# Redesigning a nanobody against the Bacteroidota ribonuclease P protein component

Target sequence: MSFSYPKKEKLKSQKLIEKLFSEGKSIGAYPLRIVYLKSNFEDDTRFKTGVSVSKRNFKNAVDRNHIKRLLREAYRLNKAVYFNNILSSYALMILYIGKDGTDFESINTKMKDLLDAFSKKVSETK

Starting nanobody (both chains are numbered sequentially): EVQLVESGGGLVQAGGSLRLSCVASGITLGNPWMAWYRQPPGNERDWVATIIDNFTFYADSVKGRFTVSRDNAKNTLYLQMNSLEPEDTATYYCWDNKRDIWGQGTLVTVSS

All structures and binding effects here were computed, and none was measured.

## 1. Asp53→Arg + Asn54→Thr

The predicted interface for Asp53→Arg + Asn54→Thr was far worse than that of the starting design, which remained the current lead. Binder Asp53 had formed a salt bridge with target Arg33 and packed against Ile97, while binder Asn54 had hydrogen-bonded to target Asn57. The candidate could not be placed reliably on the target. Repulsion between two arginines was a plausible cause, though neither change was tested alone.

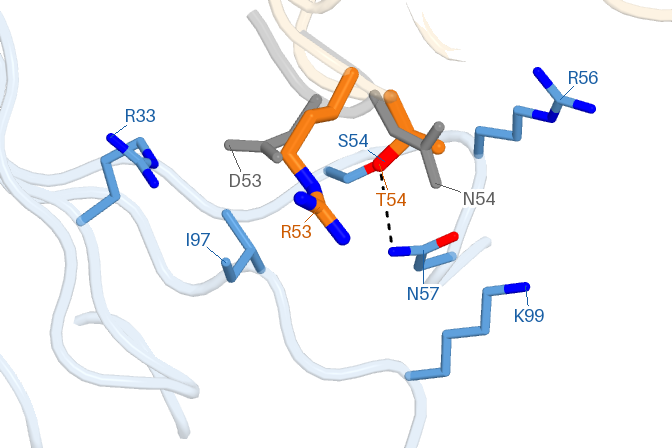
Asp53→Arg + Asn54→Thr near target Arg33, Asn57 and Ile97, with old side chains gray, new ones orange and target residues blue. These views use one predicted model apiece and draw its polar contacts as dashes; some don't hold up in repeat predictions, and the text doesn't count them.

## 2. Asn54→Asp + Ala59→Pro

The Asn54→Asp + Ala59→Pro candidate was predicted to gain affinity and became the current lead. Binder Asp54 kept the hydrogen bond to target Asn57 and added a salt bridge to Lys99. Aspartate offers nearly the shape of asparagine plus a negative charge, which probably suited this basic patch. Binder Pro59, like the alanine before it, only grazed target Glu18, but an effect on the backbone could not be excluded.

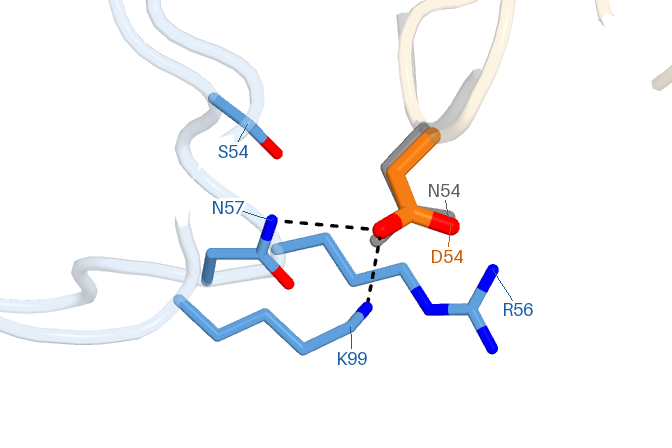
Asn54→Asp beside target Ser54, Arg56, Asn57 and Lys99.

## 3. Asp53→Lys + Phe57→Leu

With Asp53→Lys + Phe57→Leu, the target was expected to be held far more weakly, so the current lead stayed. No dependable binding arrangement emerged. A positive side chain had again replaced the acidic partner of target Arg33, and the binder had also given up an aromatic ring that lay against target Phe21. Either could have mattered.

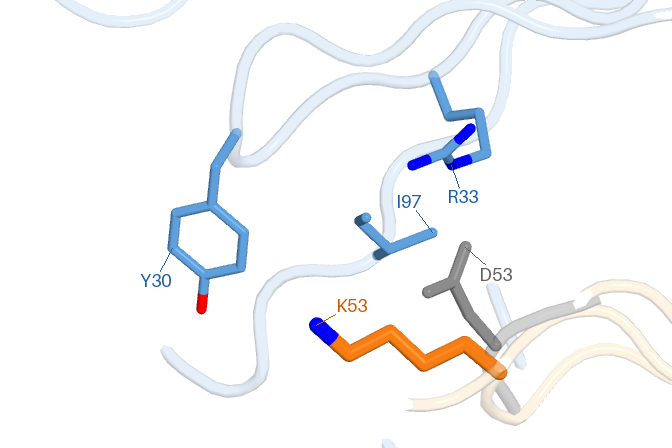
Asp53→Lys with target Tyr30, Arg33 and Ile97.

## 4. Phe55→Asn + Phe57→Ile

The modelled interface for Phe55→Asn + Phe57→Ile fell far below the current lead's, and the pair was dropped. Binder Phe55 had covered target Ser52, Val53, Ser54, Leu95, Tyr96 and Ile97, while binder Phe57 had rested on target Phe21. The candidate's position on the target was uncertain, perhaps because a small amide and a branched chain could not replace two broad rings.

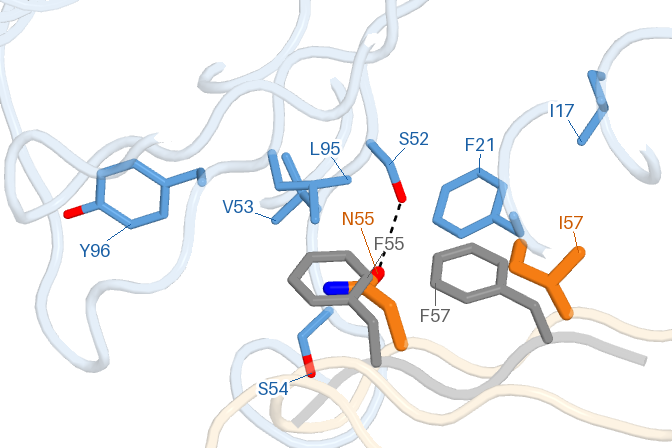
Phe55→Asn + Phe57→Ile among target Phe21, Ser52, Val53, Leu95 and Tyr96.

## 5. Asp54→Asn + Phe55→Leu

The Asp54→Asn + Phe55→Leu candidate was predicted to lose affinity and was not kept. Binder residue 54 traded its links to target Asn57 and Lys99 for a backbone hydrogen bond to Ser54 and contact with Arg56. Binder Leu55 reached most of the old patch but missed target Tyr96, and binder Asp60 lost its backbone hydrogen bond to target Glu18. Extra packing elsewhere apparently did not compensate.

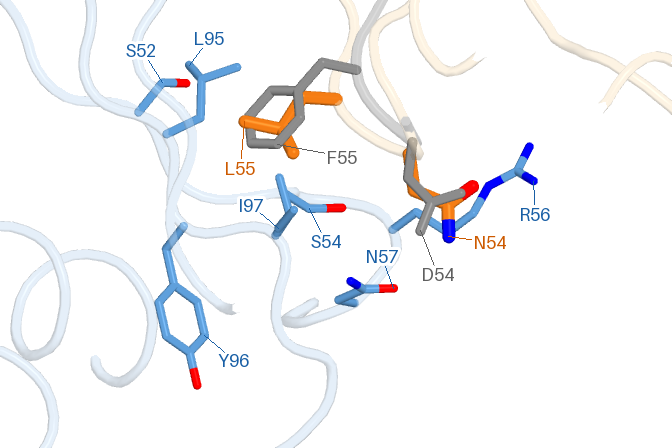
Asp54→Asn + Phe55→Leu near target Ser54, Arg56, Asn57, Leu95 and Tyr96.

## 6. Trp33→Phe + Phe57→Tyr

With Trp33→Phe + Phe57→Tyr, the target was expected to be held more tightly, and both changes were carried forward. The smaller binder Phe33 retained target Gly24 and Lys25 but let go of Phe21, Ser26 and Val35. Binder Tyr57 stayed on target Phe21, now joined by packing from binder Thr50, and binder Ile52 reached target Val35 and Leu95. The smaller ring may have let its neighbours settle closer, although binder Asp60 again lost its hydrogen bond.

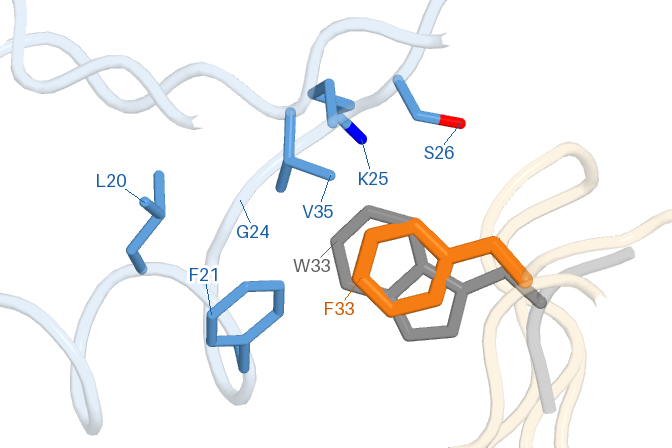
Trp33→Phe against target Phe21, Gly24, Lys25, Ser26 and Val35.

## 7. Asp53→Glu + Phe55→Met

For Asp53→Glu + Phe55→Met, the computed interface was far worse, leaving the current lead in place. Binder Glu53 preserved the salt bridge to target Arg33, but binder Met55 no longer reached target Tyr96 or Ile97. A flexible thioether was probably a poor substitute for a flat ring, and the longer acid may have carried its own cost.

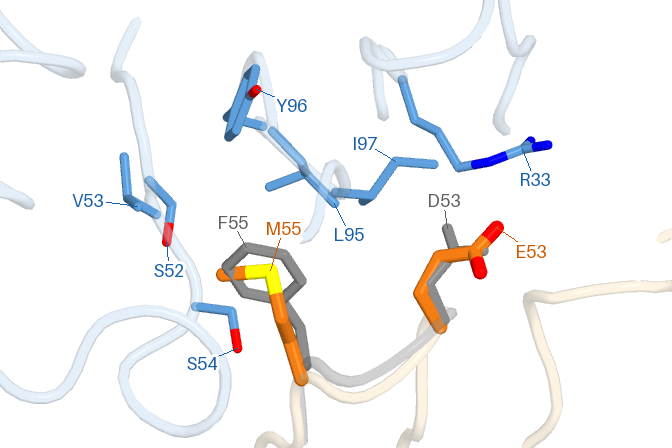
Asp53→Glu + Phe55→Met with target Arg33, Leu95, Tyr96 and Ile97.

## 8. Pro32→Ala + Tyr57→Arg

The Pro32→Ala + Tyr57→Arg candidate gained predicted affinity and took over as the current lead. Binder Ala32 gave up proline's contact with target Arg33, but that arginine picked up a backbone hydrogen bond from binder Asn31 and packing from binder Ile52, which left target Leu95. Removing proline may have freed the loop to adjust. Binder Arg57 still lay against target Phe21, so that contact did not require a ring.

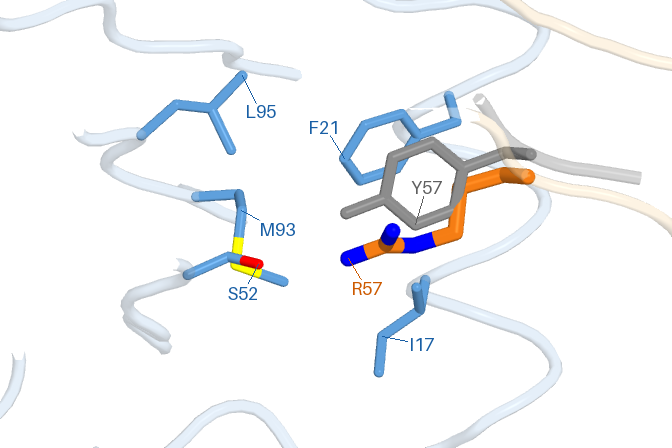
Tyr57→Arg near target Ile17, Phe21 and Leu95.

## 9. Phe33→Lys + Pro59→Gln

Adopting Phe33→Lys + Pro59→Gln was predicted to weaken the hold greatly, so neither was kept. Binder Lys33 hydrogen-bonded to the backbone of target Phe21 and Gly24, but binder Asp53 lost its salt bridge to target Arg33, and binder Gln59 made no lasting contact. Stripping water from lysine's charge may have cost more than the new bonds returned.

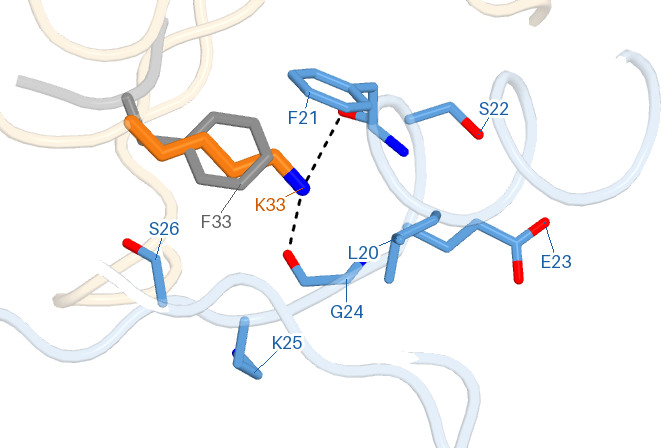
Phe33→Lys beside target Phe21, Gly24 and Lys25.

## 10. Phe55→Leu + Pro59→Asn

The predicted interface for Phe55→Leu + Pro59→Asn was much poorer than the current lead's, and the candidate was set aside. Binder Leu55 touched only target Ser54 and Leu95, binder Asn59 found no stable partner, and the salt bridge from binder Asp53 to target Arg33 disappeared. The shrunken footprint suggested that leucine was too small here.

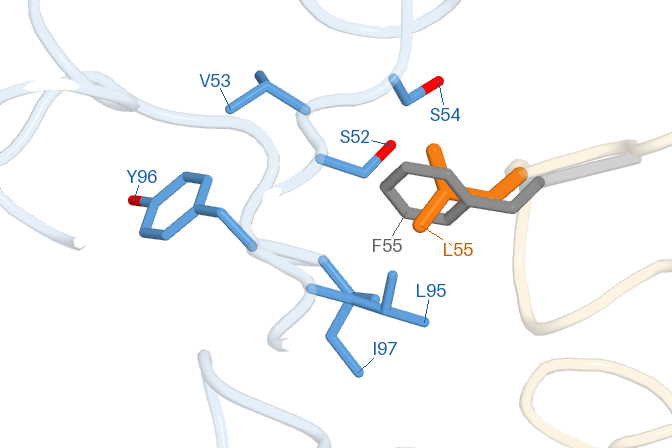
Phe55→Leu with target Ser52, Val53, Ser54, Leu95, Tyr96 and Ile97.

## 11. Asn31→Tyr + Pro59→Asn

The Asn31→Tyr + Pro59→Asn candidate was expected to lose affinity, and the current lead stood. Neither new residue engaged the target consistently. Target Arg33 lost both the backbone hydrogen bond from binder residue 31 and the salt bridge from binder Asp53. That bridge had vanished with every replacement of binder Pro59, hinting at an indirect structural role, though another change always came with it.

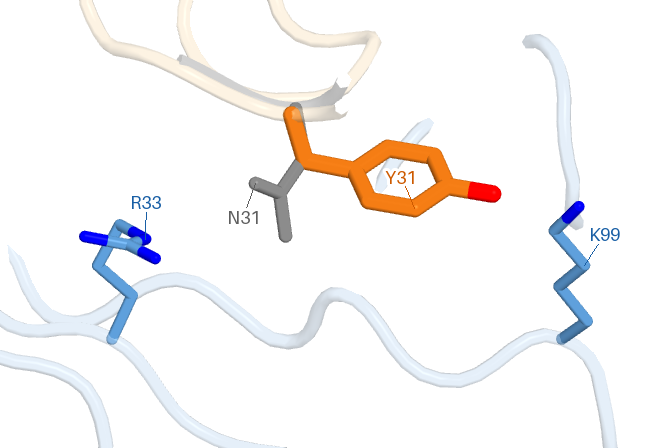
Asn31→Tyr near target Arg33 and Lys99.

## 12. Gly30→Lys + Arg57→Tyr

With Gly30→Lys + Arg57→Tyr, the modelled hold on the target tightened, making this the current lead. Binder Tyr57 packed against target Ile17 as well as Phe21. Binder Phe33 added target Ser26 and Val35, and binder Ile52 regained target Leu95, while binder Phe55 lost target Tyr96. Binder residue 30 had no persistent contact before or after. Broader packing may explain the gain, but since candidate 8 had improved while removing this tyrosine, the ring alone could not be credited.

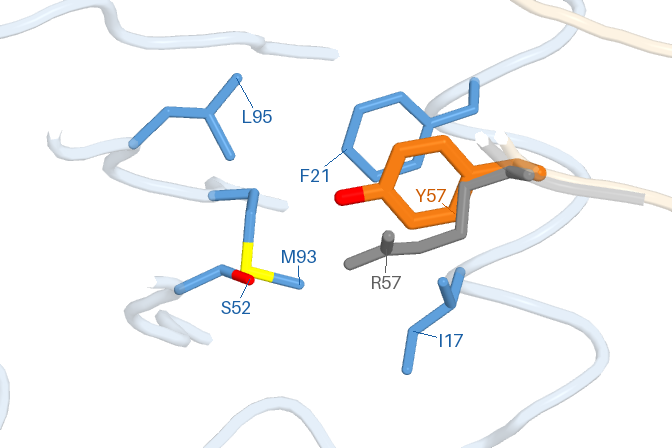
Arg57→Tyr among target Ile17, Phe21, Met93 and Leu95.

## 13. Phe33→Trp + Phe55→Leu

The computed interface for Phe33→Trp + Phe55→Leu was far worse than the current lead's, so both were discarded. Each new side chain touched the same target residues as its predecessor. Binder Asp54 lost packing with target Arg56, and binder Tyr57 with target Ile17, yet new hydrogen bonds formed to target Ser52 and Glu18. The contacts did not explain so large a drop.

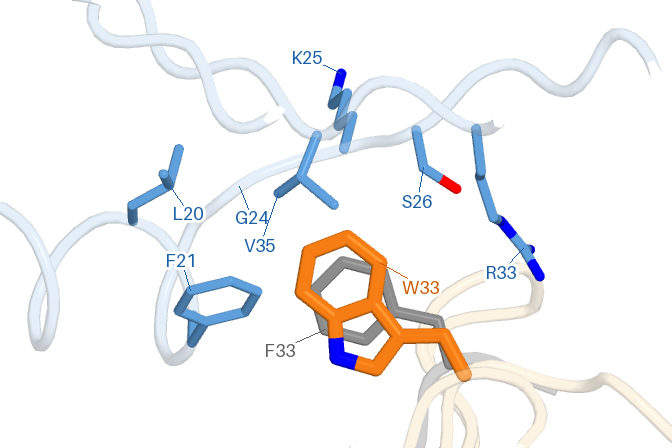
Phe33→Trp against target Phe21, Gly24, Lys25, Ser26 and Val35.

## 14. Asp53→Glu + Asn97→Ser

The Asp53→Glu + Asn97→Ser candidate lost predicted affinity and was not adopted. Binder Glu53 kept the salt bridge to target Arg33, and binder Ser97 kept the hydrogen bond to the backbone of target Gly24. Binder Trp95 gained packing on target Ser22 and Glu23, but binder Phe33 slipped off target Ser26, and binder Tyr57 off target Ile17. Making the same bonds with different side-chain lengths may have shifted the fit.

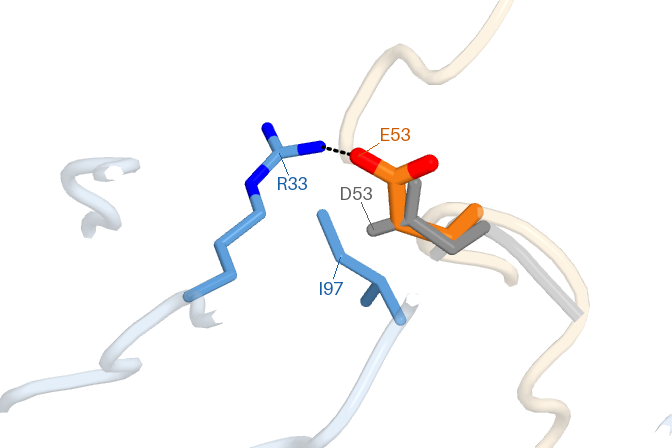
Asp53→Glu beside target Arg33 and Ile97.

## 15. Thr50→Gln + Tyr57→Ile

With Thr50→Gln + Tyr57→Ile, a far weaker hold was predicted, and the current lead remained. Binder Thr50 had packed against target Phe21 and hydrogen-bonded to its backbone, while binder Tyr57 had covered target Ile17 and Phe21. The candidate gave no trustworthy complex, possibly because both changes disturbed the fit around the same helix.

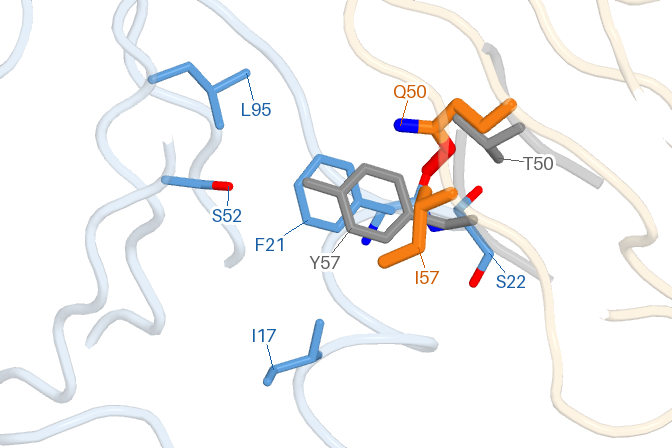
Thr50→Gln + Tyr57→Ile with target Ile17, Phe21 and Ser22.

## 16. Phe55→Thr + Trp95→Asn

The modelled interface for Phe55→Thr + Trp95→Asn came out far below the current lead's, and the pair was rejected. No clear binding mode was found. Binder Trp95 had only brushed target Ser22, so losing binder Phe55 from target Ser52, Val53, Ser54 and Leu95 seemed the likelier cause, although the tryptophan may have supported the nanobody's own structure.

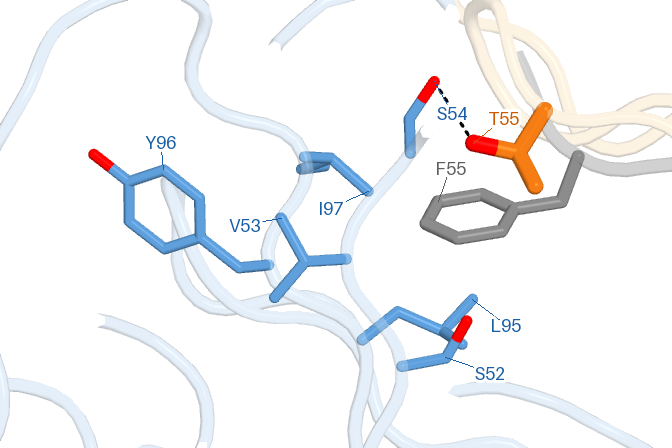
Phe55→Thr near target Ser52, Val53, Ser54 and Leu95.

## What the predictions favored

Candidate 12 was the best overall, with predicted binding far better than the start. It carried Gly30→Lys + Pro32→Ala + Trp33→Phe + Asn54→Asp + Phe57→Tyr + Ala59→Pro.

Final sequence: EVQLVESGGGLVQAGGSLRLSCVASGITLKNAFMAWYRQPPGNERDWVATIIDDFTYYPDSVKGRFTVSRDNAKNTLYLQMNSLEPEDTATYYCWDNKRDIWGQGTLVTVSS

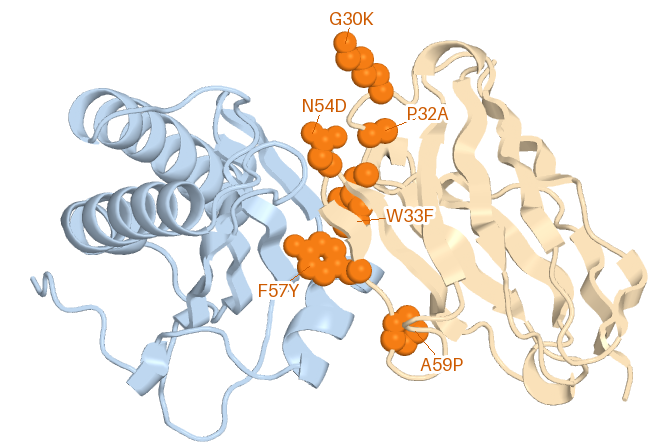
The final complex, with the target pale blue, the binder pale orange and side chains that differ from the start as orange spheres.

The predictions favored aromatic packing flanked by short acids. Binder Phe55 covered the target strands around Ser52 and Leu95, and every candidate replacing it fared worse. Target Phe21 was surrounded by binder Phe33, Thr50, Ile52 and Tyr57, with arginine also accepted at binder position 57. Binder Tyr37, Thr50 and Asn97 hydrogen-bonded to the target backbone at Ser22, Phe21 and Gly24, respectively.

At the basic patch, the preferred arrangement had binder Asp53 and the backbone of Asn31 engaging target Arg33. Binder Asp54 lay against target Arg56 and Asn57, although its earlier salt bridge to Lys99 was absent from the final model.

Because changes always came in pairs, the cautions were inferences. On the binder, the predictions argued against a positive charge or longer acid at 53, a non-aromatic residue at 55, lysine at 33, glutamine at 50, leucine or isoleucine at 57, and the loss of Pro59.